# Mutational analysis of a minibinder against Coxiella ribosome hibernation promoting factor

Target, Coxiella ribosome hibernation promoting factor: MHIQMTGQGVDISPALRELTEKKLHRIQPCRDEISNIHIIFHINKLKKIVDANVKLPGSTINAQAESDDMYKTVDLLMHKLETQLSKYKAKKGDHR

Starting minibinder, 74 residues: SADEEALRIMIEAFREASPEEAPYIVDFLAEDFEEAAERGGERDRRLREFFEEMRRDPYAFVRRRAREVLREVQ

Folding the sequences together gives this model.
Amino acid sequence: MHIQMTGQGVDISPALRELTEKKLHRIQPCRDEISNIHIIFHINKLKKIVDANVKLPGSTINAQAESDDMYKTVDLLMHKLETQLSKYKAKKGDHR
Amino acid sequence: SADEEALRIMIEAFREASPEEAPYIVDFLAEDFEEAAERGGERDRRLREFFEEMRRDPYAFVRRRAREVLREVQ
């Protein structure tokens, strides 16, 4: 899995990068099917926003979270990604 | 090593954290400690020392998390 992180108008601190990267490596389900993840950090007024684009075989997942704190936003984003990955797994899997 | 630098970065981030940031950073460090304690070694010792200090942290949520994780990794 290849991870790319971009800050749009914000700097990504070493701590934010480390925490985000470790959480992405622990993500489930379907972690081994993910080829690329692009994380974009940005701020709109007081909102701390994180976007994710996740490349899977035959599919792309996009998710976004926002809150008043960037670490909280990363945590919210991970929950959203796990939900969407569960939906991807259910759609992909024929119950054989 | 890269693992040692990453740990230093996260501990320093906790020490500089705002009240809004601190719960997410300490929870991350606690999860990291659970993994490190299974393997033992230097990361286990450093995180164990850190959480032993956090038992006396000024914030109740930090003290509670420290007591919880230290109990879990015994």

The target site is largely helical. P14, A15, L19 and Y71 offer nonpolar surface, K22, K23 and R26 form a basic patch, and E18, D69, K72 and D75 add further charges. The binder meets this site mainly through helices 1 and 2.

All structures and outcomes described here are computed, and none has been measured experimentally. Each mutant is made from, and compared with, the best design so far, called the template. Mutations are always in the binder.

## 1. Mutant F14L/E21S

If the binder undergoes F14L/E21S, its complex with the target is predicted to form far more readily. E21 holds a negative charge near target D69, whereas S21, in helix 2, hydrogen-bonds to D69 and still rests against target Y71. Exchanging repulsion for a hydrogen bond plausibly explains the gain, although F14L, off the interface in helix 1, may contribute. This mutant becomes the template.

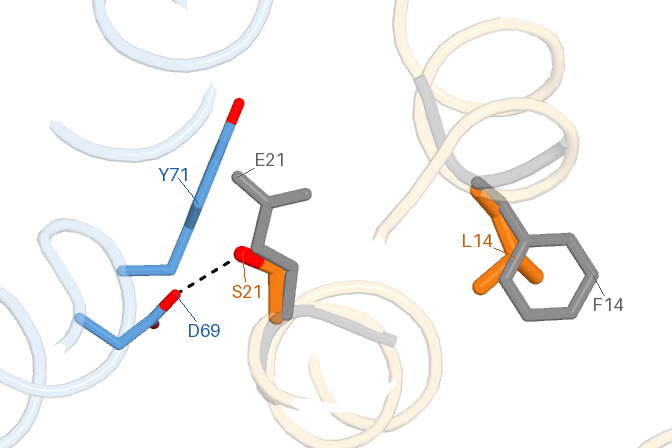
E21S and F14L with target D69 and Y71, showing old side chains in gray, new ones in orange and target residues in blue. These views use one predicted model apiece and draw its polar contacts as dashes; only those that persist from model to model count as bonds in the text.

## 2. Mutant E20Q/E31D/R65K

If the binder takes on E20Q/E31D/R65K, its engagement with the target is expected to be greatly impaired. E31 in helix 2 forms a salt bridge with target R26, which the shorter aspartate scarcely reaches, suggesting that length matters as well as charge. Loop residue 20 stays against target D69, and residue 65 remains off the interface.

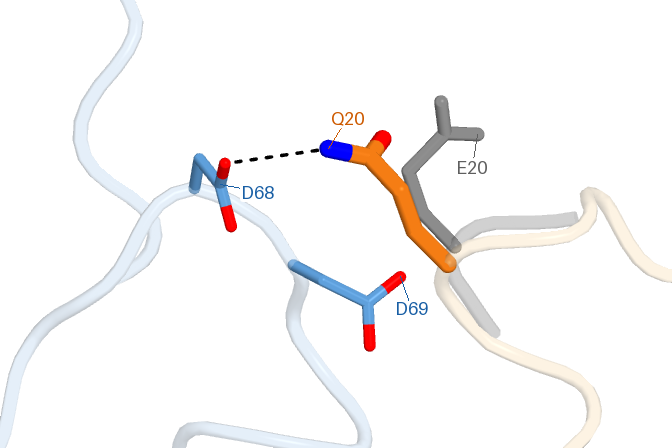
E20Q with target D68 and D69.

## 3. Mutant A6L/S21E/A60S

In the model, A6L/S21E/A60S looks like a far worse binder than the template. No reliable binding position emerges, so only the old contacts offer clues. S21E presumably restores the repulsion with target D69, while leucine adds bulk where A6 meets target E18. A60, in helix 4, has no stable target contact to lose.

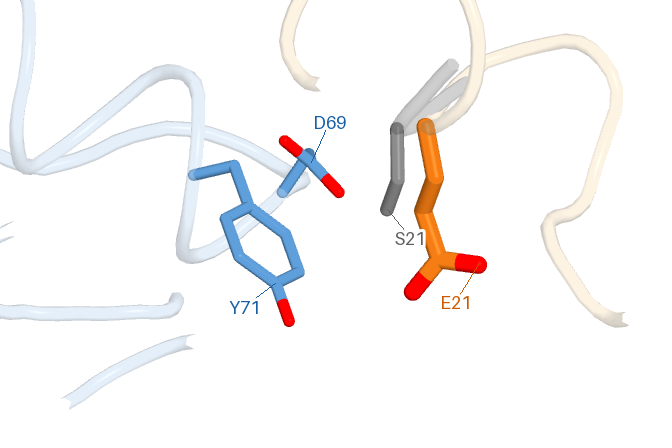
S21E with target D69 and Y71.

## 4. Mutant A6R/A13K/I25Y

A6R/A13K/I25Y on the binder sends predicted binding sharply down relative to the template. The mutant cannot be placed with confidence. In the template, A6 lies against target E18, A13 grazes target A15, and I25 meets target Y71. All the replacements are larger and may crowd the interface.

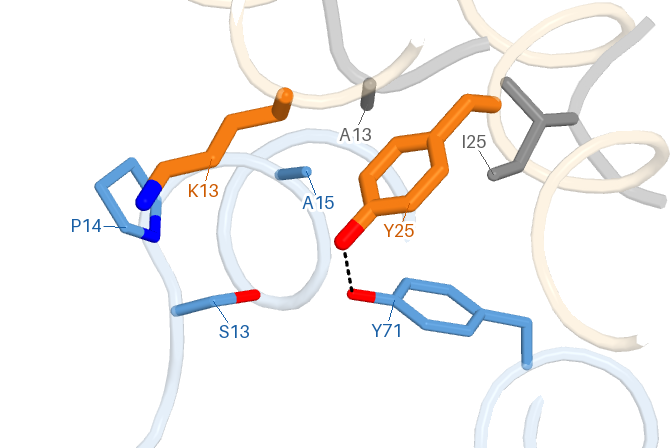
I25Y and A13K with target S13, P14, A15 and Y71.

## 5. Mutant E20A/E38Q/R65K

With E20A/E38Q/R65K, the complex is predicted to form less readily. Alanine at loop position 20 keeps the contact with target D69, and residues 38 and 65 make no lasting target contact before or after. The contacts do not explain the decline.

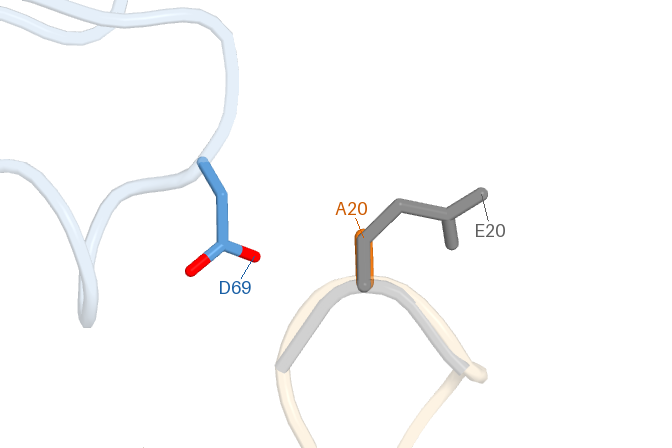
E20A with target D69.

## 6. Mutant M10T/D32Y

If the binder takes on M10T/D32Y, its modelled engagement is severely impaired. M10 in helix 1 lies across target A15, E18 and L19, whereas the short, polar threonine only brushes A15 and E18. Y32 in helix 2 trades a marginal contact with target R26 for packing against E18 and K22 and a hydrogen bond to E18. Binder F28 also reaches E18, and binder E35 pairs with K22. These additions apparently cannot offset the lost methionine packing, although removing the charge of D32 may also hurt.

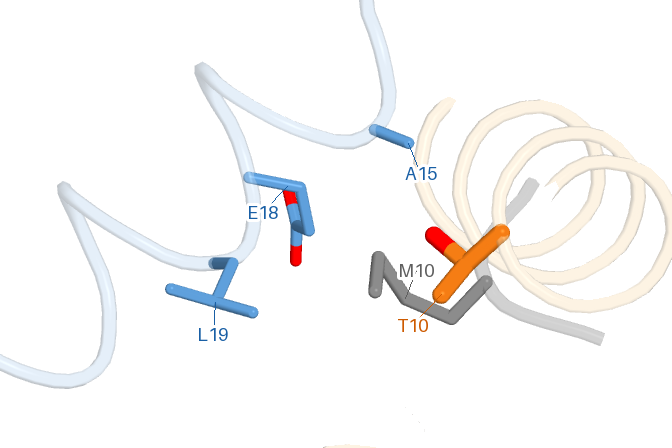
M10T with target A15, E18 and L19.

## 7. Mutant I9W/I25V

The I9W/I25V mutant is predicted to be a far worse binder than the template. Its placement is uncertain. I9 in helix 1 normally sits on target P14 and A15, where tryptophan may be too bulky, and valine shortens the side chain with which residue 25 meets target Y71.

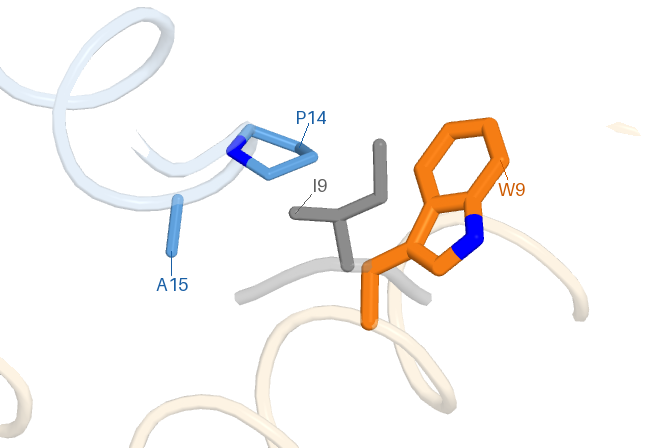
I9W with target P14 and A15, the mutant superimposed on the template's pose.

## 8. Mutant S21H/F28I

S21H/F28I brings computed binding far below that of the template. No dependable complex is obtained. Histidine may not fit where the small S21 hydrogen-bonds to target D69, and the branched isoleucine may fail to cover target L19, K22 and K23 as the F28 ring does.

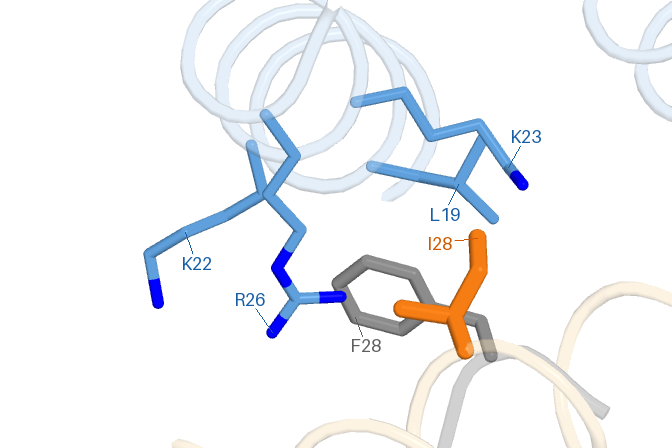
F28I with target L19, K22, K23 and R26, the mutant superimposed on the template's pose.

## 9. Mutant I9Q/S21A/Y24Q

If the binder undergoes I9Q/S21A/Y24Q, the complex is expected to form far less readily. The new contacts cannot be assigned reliably. The mutations remove a nonpolar side chain from target P14 and A15, a hydroxyl from beside target D69, and an aromatic ring from target Y71, K72 and D75. Any of these losses could contribute.

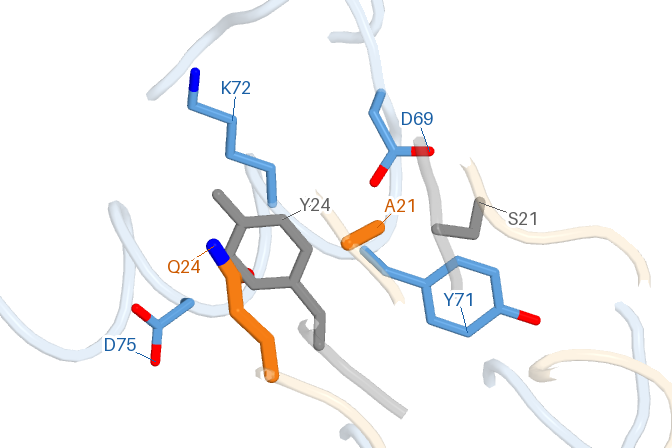
Y24Q and S21A with target D69, Y71, K72 and D75.

## 10. Mutant F28A/R55K

If the binder takes on F28A/R55K, its predicted engagement is impaired. A28 in helix 2 still touches target L19 but loses K22 and K23, suggesting that the ring usefully covers the aliphatic stems of these lysines. A new salt bridge from binder E31 to K23 does not rescue the mutant. Residue 55, in helix 3, stays off the interface.

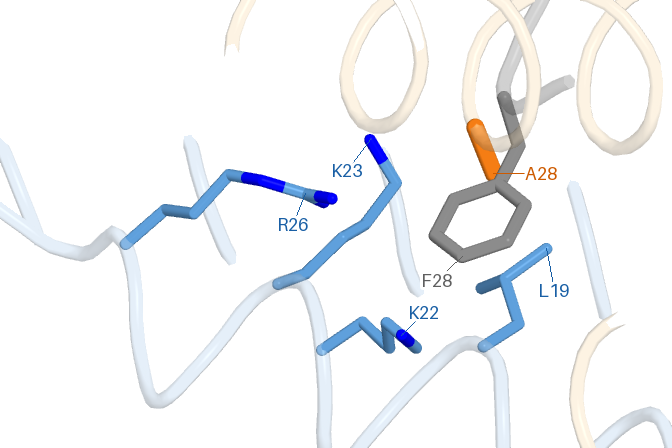
F28A with target L19, K22, K23 and R26.

## 11. Mutant A6G/R43K

In the model, A6G/R43K looks like a better binder than the template. Glycine in helix 1 retains only a trace of the alanine's contact with target E18, and K43 in helix 3 keeps a positive charge near target K22. Reduced bulk might let the binder settle more comfortably, but the contacts give no clear reason for the gain. Both mutations are carried forward.

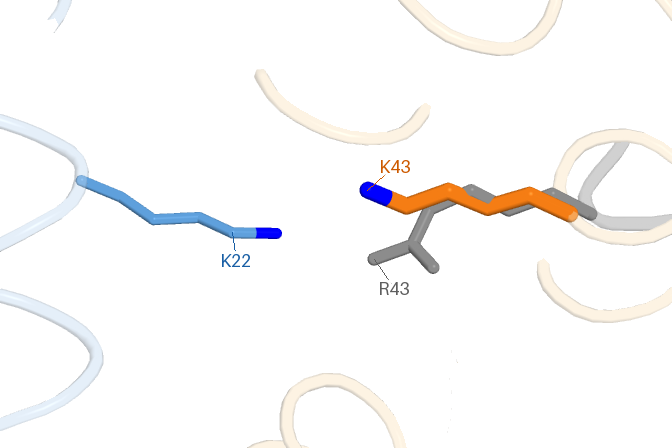
R43K with target K22.

## 12. Mutant E49A/F61V

E49A/F61V on the binder lowers predicted binding relative to the template. Neither position, in helices 3 and 4 respectively, contacts the target consistently before or after. Salt bridges appear from binder D3 to target K22 and from binder E31 to target R26, so the contacts leave the loss unexplained.

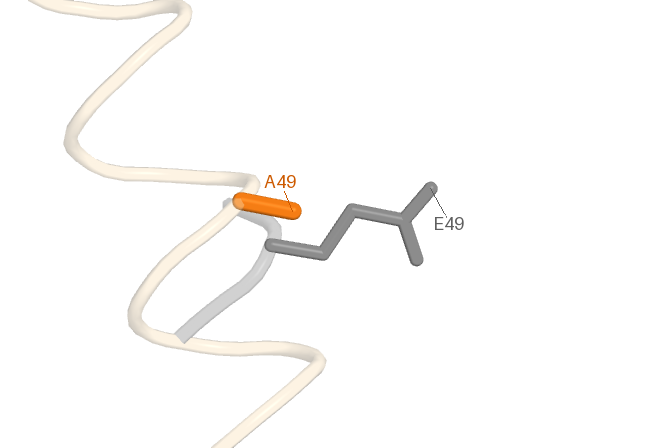
E49A, with no target residue near enough to be drawn.

## 13. Mutant D3E/D32E/F61V

If the binder undergoes D3E/D32E/F61V, the complex is predicted to form more readily. D3 in helix 1 hardly reaches target K22, whereas E3 forms a salt bridge with it. D32 pairs with target R26 in the current template, and E32 pairs with both K22 and R26. The extra methylene of glutamate probably improves access to the basic patch. F61V, still off the interface and also present in mutant 12, is a less likely source of the gain. All three mutations enter the template.

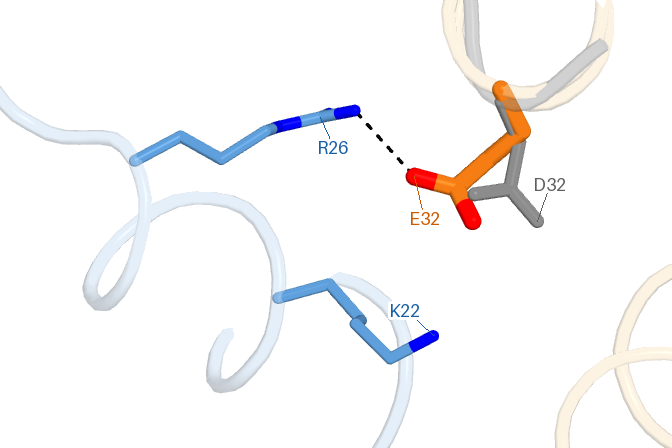
D32E with target K22 and R26.

## 14. Mutant M10V/Y24R/F28M

With M10V/Y24R/F28M, engagement is expected to be greatly impaired. The model finds no convincing arrangement for the complex. Valine shortens residue 10 and methionine replaces the ring of residue 28, both of which meet target L19 in the template. Arginine replaces the tyrosine beside target K72 and may be repelled by it.

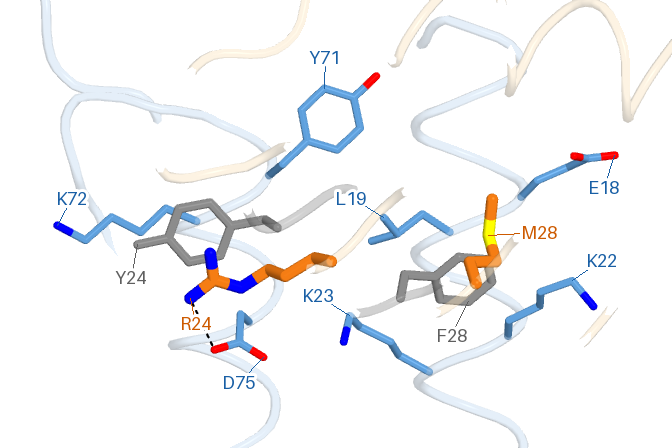
Y24R and F28M with target E18, L19, K22, K23, Y71, K72 and D75.

## 15. Mutant S18K/Y24S

The S18K/Y24S mutant is modelled as a worse binder than the template. Serine at position 24 in helix 2 keeps contact with target Y71 but not with K72 or D75, probably because it lacks the span of tyrosine. In the loop, S18K gives up a faint contact with target D69.

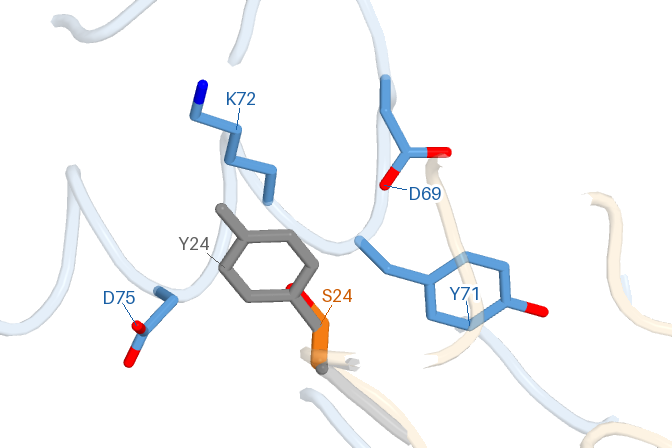
Y24S with target D69, Y71, K72 and D75.

## 16. Mutant Y24V/I25R

Y24V/I25R on the binder drives predicted binding steeply down from the template. The binding position is unresolved. Both original residues lie against target Y71, so losing a ring while introducing a charge plausibly disrupts this nonpolar packing.

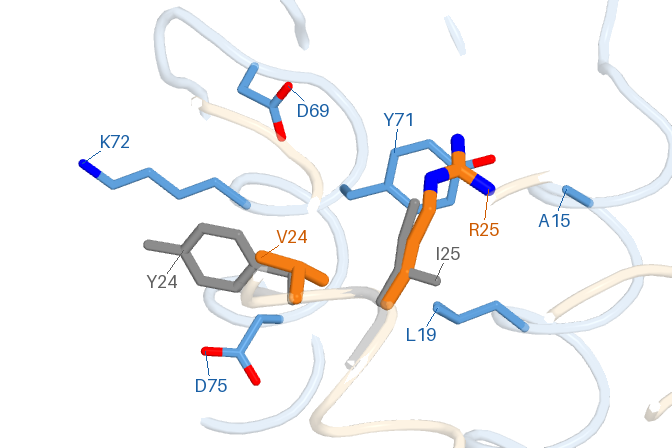
Y24V and I25R with target A15, L19, D69, Y71, K72 and D75, the mutant superimposed on the template's pose.

## 17. Mutant S21L/Y24H

If the binder undergoes S21L/Y24H, the complex is predicted to form far less readily. Its geometry is uncertain. The leucine side chain cannot hydrogen-bond to target D69, and histidine offers a smaller, more polar ring to target Y71, K72 and D75. Either change could be responsible.

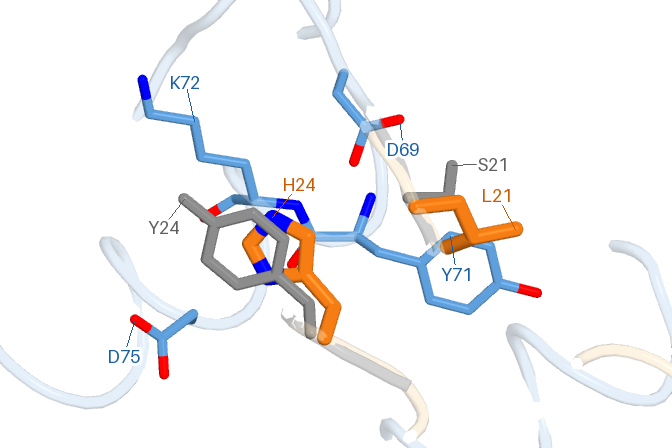
Y24H and S21L with target D69, Y71, K72 and D75, the mutant superimposed on the template's pose.

## 18. Mutant E3W/F28M/E31A

If the binder takes on E3W/F28M/E31A, its computed engagement is severely impaired. Salt bridges disappear from E3 to target K22 and from E31 to target K23 and R26. M28 keeps target L19 and K22 but loses K23, while binder E32 gains packing against K22. Weaker charge complementarity with the basic patch is a likely cause, perhaps compounded by the missing ring.

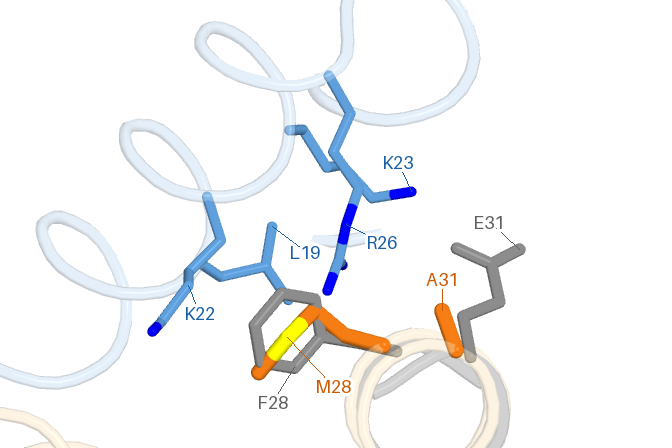
F28M and E31A with target L19, K22, K23 and R26.

## 19. Mutant G6N/F28S

In the model, G6N/F28S looks like a worse binder than the template. N6 gains packing and a hydrogen bond with target E18, but S28, like A28 earlier, retains only target L19. Binder E32 also loses its salt bridge with target R26 and lies near the like-charged E18. These losses appear to outweigh the new bond.

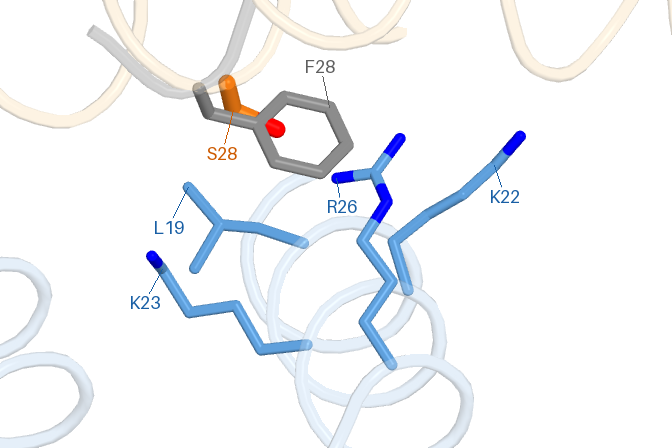
F28S with target L19, K22, K23 and R26.

## Final design and target preferences

The best design is mutant 13, which carries D3E/A6G/F14L/E21S/D32E/R43K/F61V relative to the start. It is predicted to bind far better than the starting design, and its interface is modelled with confidence.

Final sequence: SAEEEGLRIMIEALREASPESAPYIVDFLAEEFEEAAERGGEKDRRLREFFEEMRRDPYAVVRRRAREVLREVQ

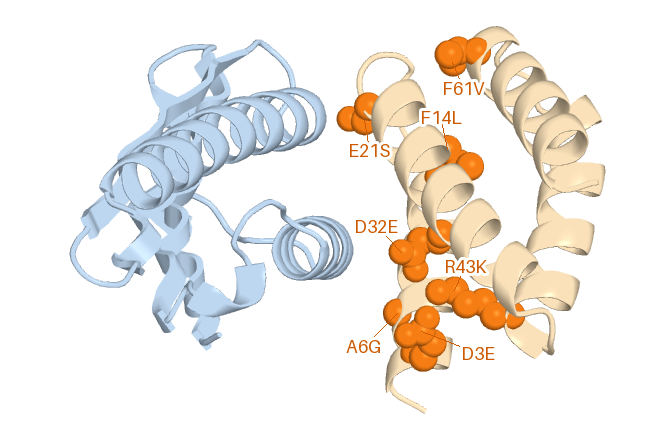
The whole final complex, with the target in pale blue, the binder in pale orange and side chains that differ from the start as orange spheres.

Because every mutant combines mutations, preferences at single positions are inferences. The predictions favor a nonpolar and aromatic center: binder I9 against target P14 and A15, M10 across A15, E18 and L19, and F28 over L19, K22 and K23. Binder Y24 and I25 meet target Y71, with the tyrosine extending to K72 and D75. Beside target D69, they favor a small hydrogen-bond donor, serine, at position 21. For the basic patch of K22, K23 and R26, they favor long acidic side chains, with glutamate at binder positions 3, 31, 32 and 35.

The predictions argue against an acidic or bulky residue at position 21, added bulk at 6 or 9, a shorter side chain at 10, replacement of Y24, I25 or F28, and shortening or removing the glutamates that face the basic patch.